The binder covers a mixed surface on a metallophosphoesterase from Devosia. A loop presenting tryptophan and methionine lies near the middle, flanked by helices rich in acidic residues, one of which also offers a small nonpolar patch. Further loops line the edges. The binder is a nanobody (VHH) of 122 residues.

Target sequence: MLIPKFTFASAASVFFTGDTHFGHGSQAKRRGYDDLDEHDNLLIHNWNREVPANGVVFHVGDFAWKTVPQERLEKIFRRLNGKKYLVLGNHDNKAVADLPWAGVDHRMIVQVGSGEDQHEFLLDHYGGRVWYNSHNGVRQLYGHSHNELPSTTAACDVGVDGWMLQPITIADVLAVQREAKITMREVQDLVPGGPRNG

Starting nanobody: QVQLQESGGGLVQAGGSLRLSCAVSGSLESILSMGWYRQAPGKQREFVASIDYRDRTQYRDSVKGRFTISRDNAKNTVYLQMNSLKPEDTAVYYCNALPFSAILFGGGGGYWGQGTQVTVSS

Predicted starting complex, target first:
């Protein structure tokens, strides 16, 4: 099975997000919002502050709560800047998947830049212990865990809960890498039976 | 590991101002974001303001234009300047810090301070 691959010359146009959970009352309360409309409007504001109209956004799943009416989903989607891709999460029903995404798949590969400045990411809703080309420099971007699954310099939760309810840039992902003192090798040593690289 | 100490709370008349401080100490990790939450008696804790490592800020709607979050990296301190205070701002204010390690090691809500009382009389 081929994983769709998307290539961009510039990091400045590419953004990641996940676990927005538009219309989800319980998630809004966990985030400190007793008003669901205020919660949803903040998520849209933060998205549009970070993502320009010509930006590209990869959403790693769990876009909206399952009971949100289709008309509300469509209104929210139209208000969000950029060309939008969806990596399917466990709460993404048919109504969400049928929104006019530029692409929908269970996993995606995103490549940005060229030469020594190239970055390659595997996007998956679920964080794995190993993934496609994980030992050849491909980083994993994931969601679902709401900042609860251990992250590494090679695997980053891009869901909004770890990022002040906003989408992030490749620079943000690389900052996680710079600030962490734990390398991909140290993560491999924690995974029973995993391969080891020098 | 990270310890947070809030200060600057107190009693103030409506229309007045207070400045809250949150000092970060302990095992100093790189901090991704700092924020303020508040909780009034019998109510759910609610978000107030946050600032991240790139100085991106956000505010709840009811405090926009009145409150300003800022930080001083040399002192490892975040501030909440609260102007034009109203009785509905009365609450215990909690500082929260989310280190980069919380993303890397699955640390959910980050670190929390003990809270400082803000009381706004009419």
């Amino acid at each position: 099975m081929l994983i769709p691959k998307f290539t961009f010359a510039s990091a400045a146009s590419v953004f990641f997000t996940g676990d927005t959970h538009f219309g989800h009352g319980s998630q809004a309360k966990r985030r400190g919002y007793d008003d669901l409309d205020e919660h949803d409007n903040l998520l849209i504001h933060n998205w549009n502050r970070e993502v320009p109209a010509n930006g590209v956004v990869f959403h790693v799943g769990d876009f909206a709560w399952k009971t949100v009416p289709q008309e509300r989903l469509e209104k929210i989607f139209r208000r969000l800047n950029g060309k939008k891709y969806l990596v399917l999460g466990n709460h993404d029903n048919k109504a969400v998947a049928d929104l006019p995404w530029a692409g929908v798949d269970h996993r995606m590969i995103v490549q940005v830049g060229s030469g020594e400045d190239q970055h390659e990411f595997l996007l998956d809703h679920y964080g794995g212990r190993v993934w496609y080309n994980s030992h050849n420099g491909v980083r994993q971007l994931y969601g679902h865990s709401h900042n609860e699954l251990p992250s590494t310099t090679a695997a980053c939760d891009v869901g909004v809960d770890g990022w002040m309810l906003q989408p992030i840039t490749i620079a943000d992902v690389l900052a996680v890498q710079r600030e962490a003192k734990i390398t991909m090798r140290e993560v491999q040593d924690l995974v029973p039976g995993g391969p080891r690289n020098g | 590991q990270v310890q947070l100490q809030e200060s600057g709370g107190g009693l103030v008349q409506a229309g007045g101002s207070l400045r809250l401080s949150c000092a970060v100490s302990g095992s100093l990790e790189s901090i991704l974001s700092m924020g303020w939450y508040r909780q009034a008696p019998g109510k759910q804790r609610e978000f107030v303001a946050s600032i991240d490592y790139r100085d991106r800020t956000q505010y709840r709607d009811s405090v926009k234009g009145r409150f300003t979050i800022s930080r001083d990296n040399a002192k490892n301190t975040v501030y909440l300047q609260m102007n034009s205070l109203k009785p509905e701002d009365t609450a215990v204010y909690y500082c929260n810090a989310l280190p980069f390690s919380a993303i890397l090691f699955g640390g959910g809500g980050g670190y929390w301070g003990q809270g400082t009382q803000v009381t706004v009389s009419s």

Residues are numbered sequentially along each chain, not by an antibody scheme. All structures and effects on binding described here are computed by a prediction model, and none is measured in the laboratory.

In the starting design, CDR1 reaches the target's W163, M164 and E179. CDR2 meets M164, Q166 and the acidic E50 and D172, while CDR3 extends across G162, W163 and the helix bearing A175, V176 and E179. Framework residues also take part, around the target's G32, Y33 and E38. Every change below is made in the binder.

## Variant 1: F100R

F100R, in CDR3, is predicted to bind about as tightly as the starting design, which stays in place. The phenylalanine lies against the target's A175, V176 and E179. Arginine gives up A175 and V176 but forms a salt bridge with E179, so a favorable charge pair may be compensating for lost nonpolar contact.

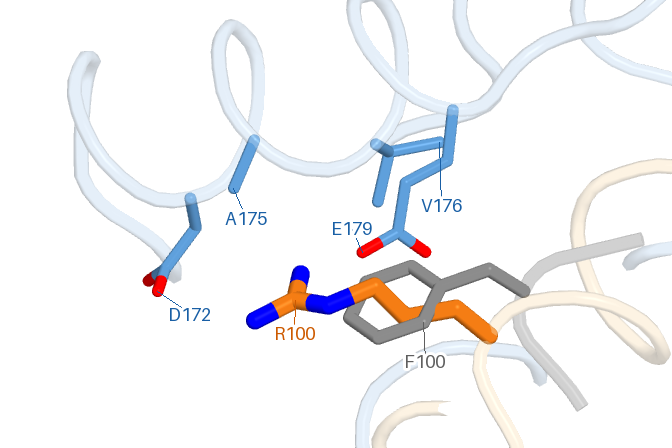
F100R beside target D172, A175, V176 and E179, with the old side chain gray, the new one orange and target residues blue. Throughout, dashed lines are the polar contacts of just the one model drawn; the description keeps to bonds found in a majority of the models.

## Variant 2: I103L

With I103L in CDR3, predicted binding is essentially unchanged, and the change is not kept. Leucine preserves both the backbone hydrogen bond to the target's S151 and the contact with W163, and also reaches G162. The two similarly sized hydrophobic side chains appear interchangeable here.

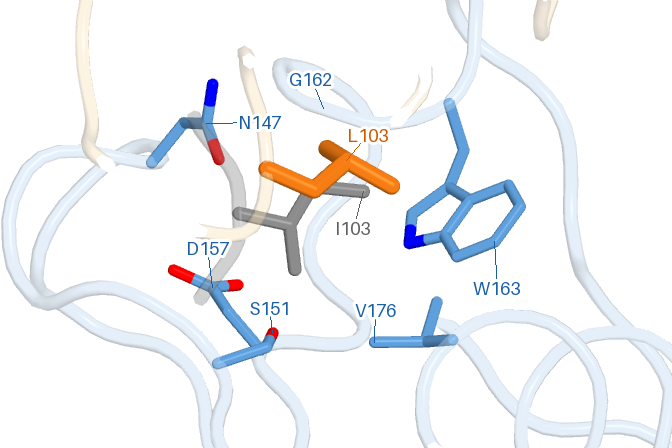
I103L with target N147, S151, G162 and W163.

## Variant 3: F100E

F100E is expected to be a far weaker binder and is dropped. The model cannot place it reliably on the target, so there are no new contacts to read. Glutamate would remove the ring that covers the target's A175 and V176 and put a negative charge near E179. Since arginine is tolerated, the sign of the charge is a likely cause.

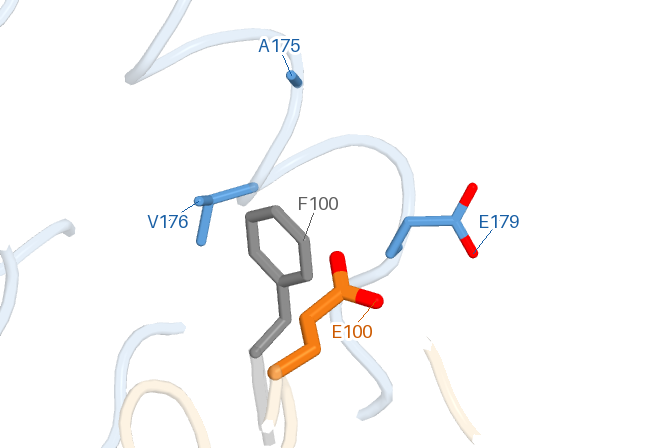
F100E with target A175, V176 and E179.

## Variant 4: D52V

D52V, in CDR2, is predicted to bind much more weakly and is discarded. The aspartate rests against the target's M164 and hydrogen-bonds to Q166, whereas the valine variant has no dependable bound arrangement. A valine side chain cannot make that bond, which suggests that a polar group matters here even next to a methionine.

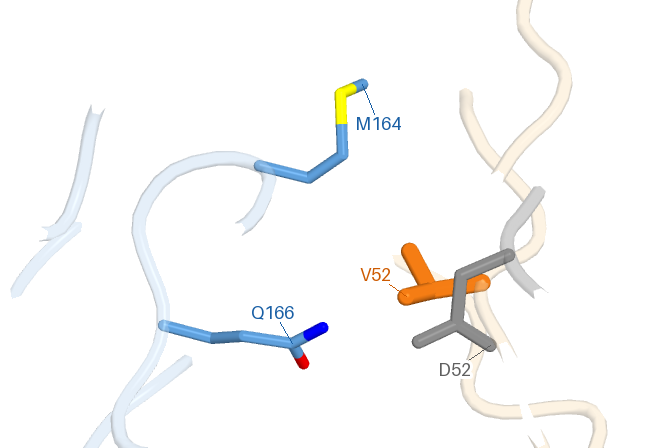
D52V with target M164 and Q166.

## Variant 5: L104F

L104F, in CDR3, is expected to hurt binding and is not kept. Leucine sits against the target's S151 and A180, but phenylalanine only grazes N147 and E148. The binder shifts, and its framework F47 loses a backbone hydrogen bond to the target's G32, while binder Q44 and S50 leave target K29 and M164. The larger ring may not fit where leucine does.

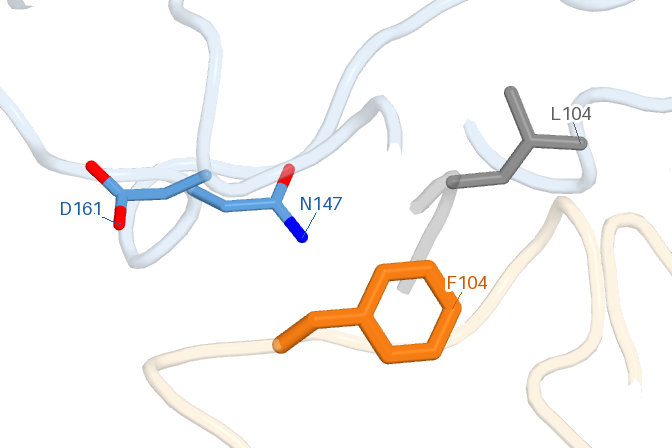
L104F with target N147 and D161, the old binder laid onto the new pose.

## Variant 6: L32V

L32V, in CDR1, is predicted to bind much more tightly and becomes the best design so far. Both leucine and valine lean on the target's W163, so the contacts alone do not explain the gain. Possibly the shorter side chain keeps a hydrophobic contact with the tryptophan while crowding it less.

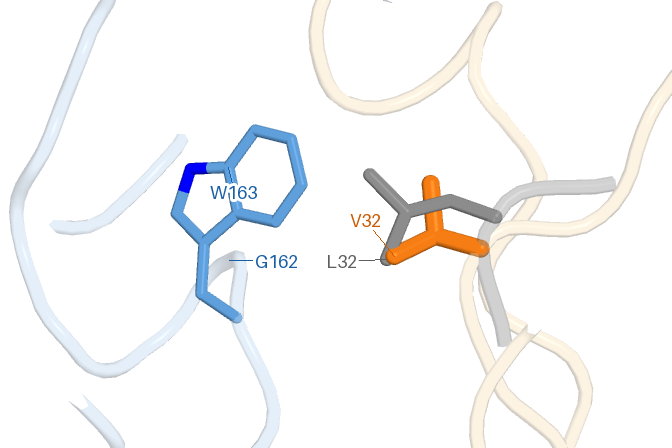
L32V with target G162 and W163.

## Variant 7: A102N/G106V

A102N/G106V, both in CDR3, is expected to be a stronger binder, and the pair is carried forward with L32V. Before the changes, A102 brushes the target's N147, and G106 brushes N147, E148 and P150. Neither new residue holds a lasting contact, and binder L104 comes away from target S151 and A180.

These contacts do not account for an improvement. Replacing a flexible glycine could alter the loop's shape, but neither change can be credited separately.

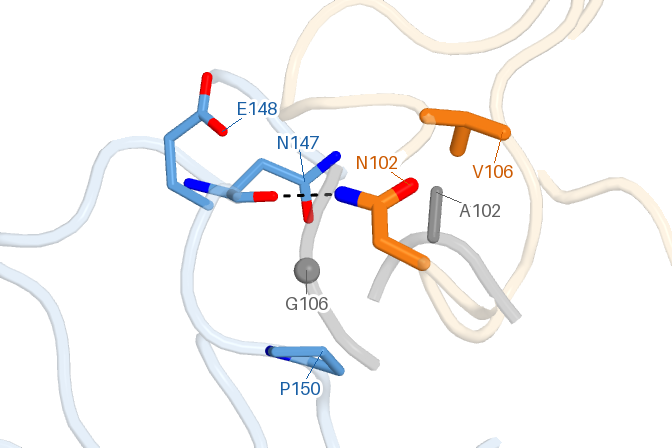
A102N/G106V with target N147, E148 and P150, the old binder laid onto the new pose.

## Variant 8: S50Y/I103Q

S50Y/I103Q, spanning CDR2 and CDR3, is predicted to bind far more weakly, and both changes are dropped. Tyrosine touches the target's M164, as serine does. I103, which now lies against target I182, becomes a glutamine whose backbone hydrogen-bonds to N147. Binder G108 loses its backbone hydrogen bonds to target N147 and E148, and binder F47 no longer nestles against G32. Extra bulk at 50, lost hydrophobicity at 103, or both could be responsible.

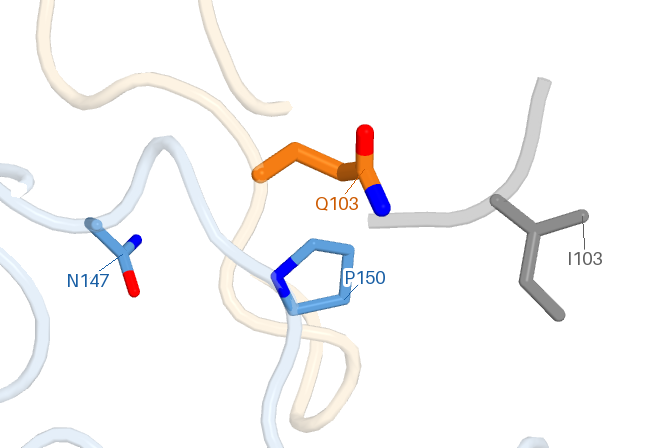
I103Q with target N147 and P150, the old binder laid onto the new pose.

## Variant 9: L28Q

L28Q, in CDR1, leaves predicted binding about where it is and is not adopted. Leucine has no consistent partner on the target, while the glutamine's backbone makes a hydrogen bond to K181. An added bond at this apparently peripheral position brings no clear benefit.

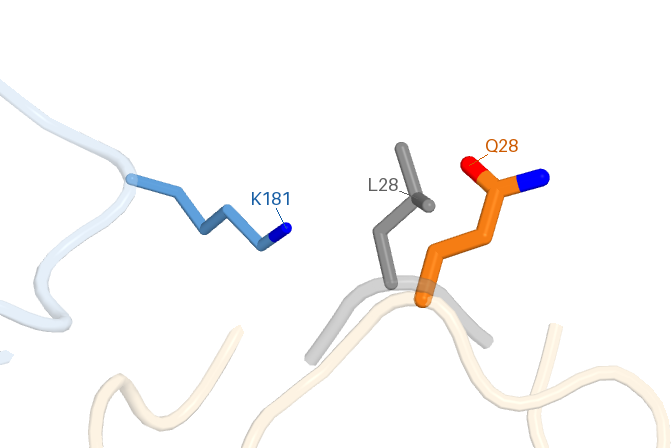
L28Q with target K181.

## Variant 10: S33T/R56K

S33T/R56K, in CDR1 and CDR2, is expected to be a weaker binder and is set aside. Threonine retains serine's contact with the target's M164. R56 forms salt bridges to both E50 and D172 on the target, whereas lysine keeps only E50. Binder Q58 also loses its hydrogen bond to the M164 backbone. Arginine's broad charged group may span the acids better, though the threonine could equally contribute to the loss.

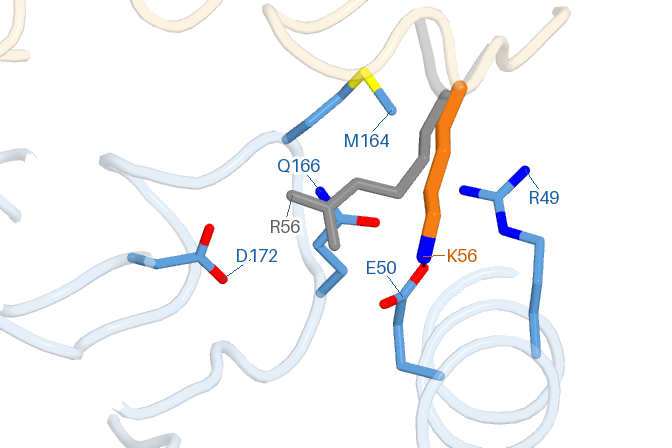
R56K with target R49, E50, M164, Q166 and D172.

## Variant 11: S101N

S101N, in CDR3, is predicted to make little difference, so serine stays. The serine hydrogen-bonds to the backbone of the target's S151 and touches A180, while asparagine only skims S151. Those serine contacts seem dispensable.

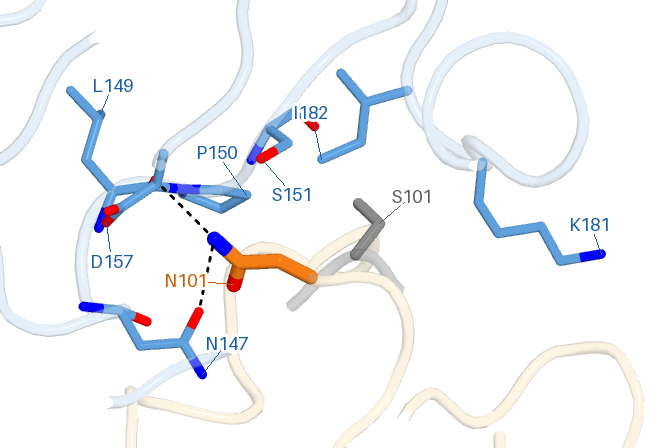
S101N with target P150, S151, K181 and I182.

## Variant 12: Q58N

Q58N, in CDR2, is expected to help and joins the best design so far. Like glutamine, asparagine touches the target's L42 and hydrogen-bonds to the M164 backbone. It gives up the nonpolar contact with M164 but gains a hydrogen bond to R49. Being one carbon shorter plausibly places the amide where it can link the target's helix and its methionine loop.

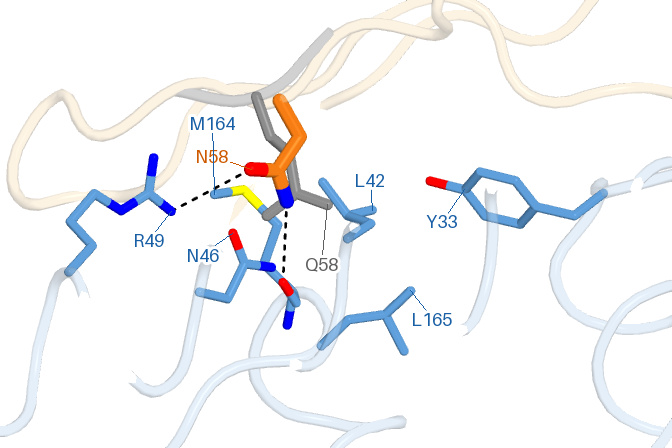
Q58N with target L42, N46, R49 and M164.

## Variant 13: V32Y

With V32Y in CDR1, the design is predicted to bind much more weakly, and valine stays. Valine sits against the target's W163, but with tyrosine the model finds no convincing placement for the binder. Valine, leucine and tyrosine fare progressively worse as they grow, which suggests limited room beside the tryptophan.

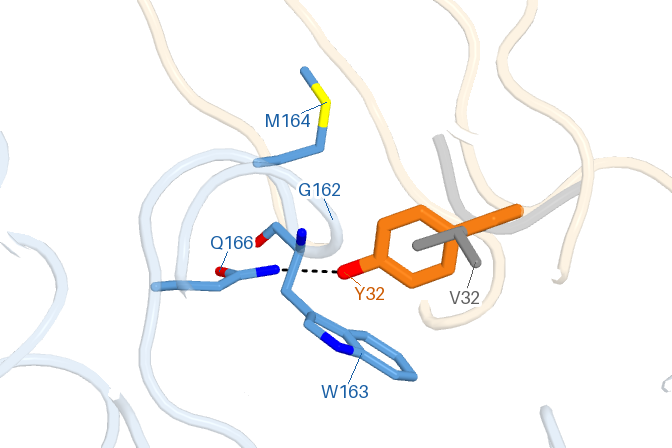
V32Y with target G162, W163, M164 and Q166.

## Variant 14: F100Y/G108L

F100Y/G108L, both in CDR3, is expected to bind about as well as the best design so far, and neither change is kept. Tyrosine covers the same target residues as phenylalanine: W163, A175, V176 and E179. Leucine loses glycine's backbone hydrogen bonds to N147 and E148 and only just reaches the target's R30. Binder R54 also loses its salt bridge to D172. The preserved ring contacts fit the tolerance, although opposing effects could be cancelling.

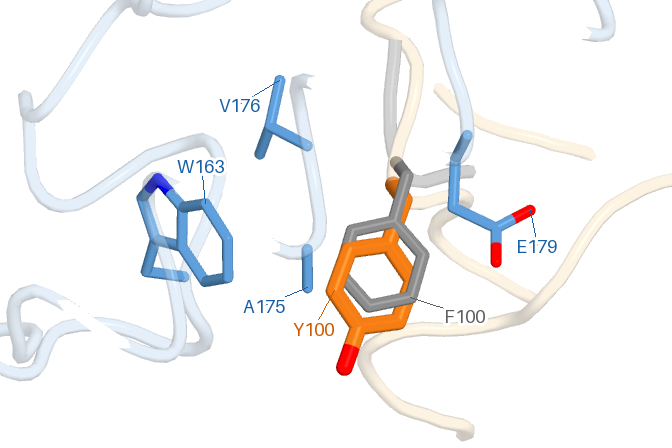
F100Y with target W163, A175, V176 and E179.

## Variant 15: N102F

For N102F in CDR3, predicted binding holds roughly level, and asparagine remains. In the current design the asparagine makes only glancing contact with the target's K181 and I182. Phenylalanine settles against N147 and P150, but covering more of this loop yields no evident advantage.

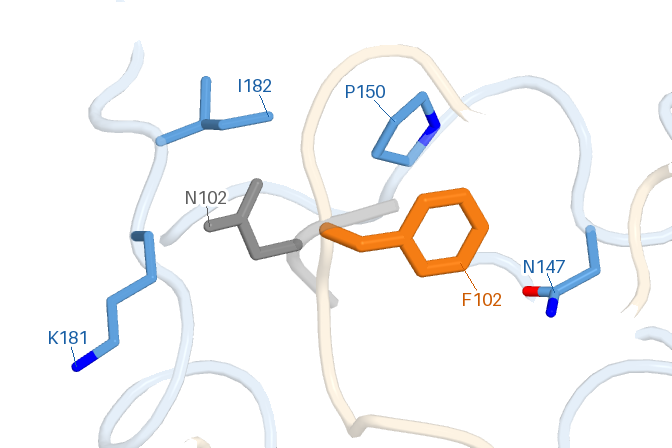
N102F with target N147, P150, K181 and I182.

## Variant 16: S101Y

S101Y, in CDR3, is expected neither to help nor to hurt appreciably and is not taken forward. Serine touches the target's S151 and A180 and here hydrogen-bonds to the K181 backbone. Tyrosine loses that bond but extends to E179 and T183, while binder F100 loses V176 and binder R54 loses its salt bridge to D172. As with asparagine, the position appears permissive.

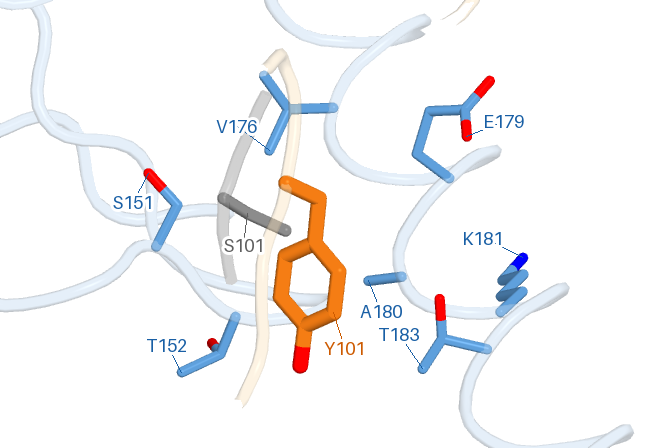
S101Y with target S151, E179, A180, K181 and T183.

## Variant 17: G107R

G107R, in CDR3, is predicted to bind with similar strength, so glycine is retained. Glycine lies just within reach of the target's N147 and E148. Arginine rests against E148 without forming a salt bridge. Binder I103 gains contact with target K181, and binder G108 loses its hydrogen bond to N147. A positive charge near an acid does not guarantee a gain.

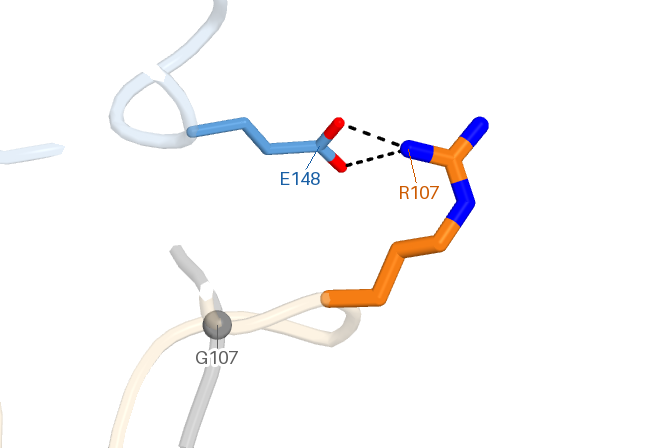
G107R with target E148.

## Variant 18: I103L

I103L, now made in a design with different CDR3 contacts, is again expected to leave binding much the same and is not kept. Isoleucine lies against the target's E148 and P150, whereas leucine meets K181. The changing partners suggest that this part of the loop has several comparable resting places.

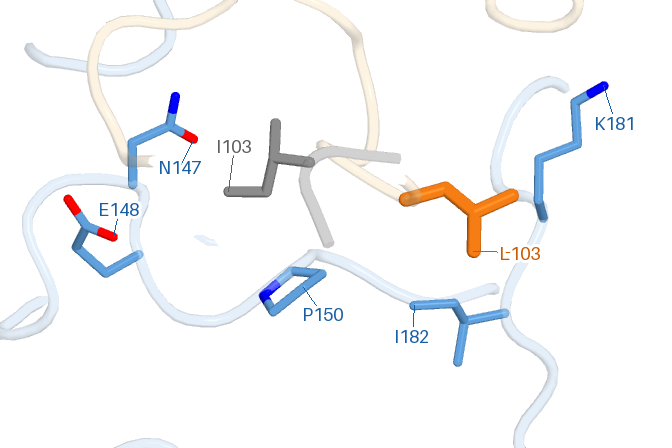
I103L with target E148, P150, K181 and I182.

## What the target wants

The best design overall carries L32V/Q58N/A102N/G106V. It is predicted to bind much more tightly than the starting nanobody, and its interface is modelled with confidence.

Final nanobody: QVQLQESGGGLVQAGGSLRLSCAVSGSLESIVSMGWYRQAPGKQREFVASIDYRDRTNYRDSVKGRFTISRDNAKNTVYLQMNSLKPEDTAVYYCNALPFSNILFVGGGGYWGQGTQVTVSS

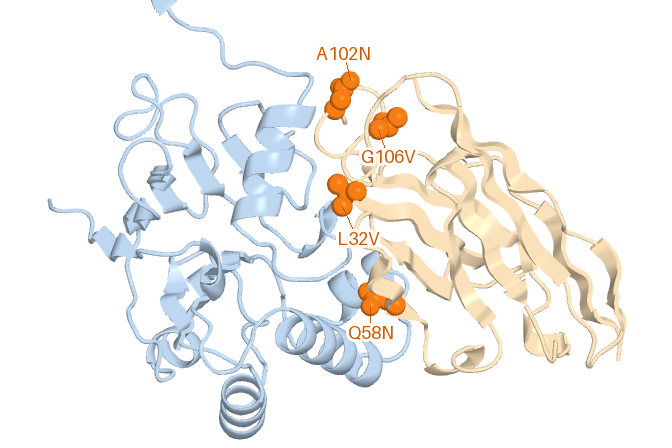
The final complex, with the target pale blue, the binder pale orange and side chains that differ from the start shown as orange spheres.

The predictions favor compact side chains around the target's W163 and M164. Binder position 32 does best with a small hydrophobic valine against the tryptophan. S33, S50 and D52 surround the methionine, with D52 also hydrogen-bonding to Q166. At 58, asparagine is preferred to glutamine and links target R49 to the M164 backbone.

Toward the acidic helices, the modelled interface uses positive and polar groups. Binder R54 pairs with E50 and D172, R56 with E50, and Y53 and S30 hydrogen-bond to D172 and E179 respectively. Position 100 suits an aromatic ring over W163, A175, V176 and E179, although arginine does about as well. The framework adds F47 against target G32 and Y33, and R60 paired with D34.

Beyond position 100, CDR3 is less specific. The predictions favor N102 and V106 as a pair for reasons the contacts leave unclear, while the individual changes at 101, 102, 103 and 107 have little effect.

The predictions argue against tyrosine at 32, valine at 52, glutamate at 100 and, in the starting loop, phenylalanine at 104. They also disfavor S50Y/I103Q and S33T/R56K as combinations. Overall, they reward a close fit and well-placed polar groups around the tryptophan and methionine loop more than added contact at the edges.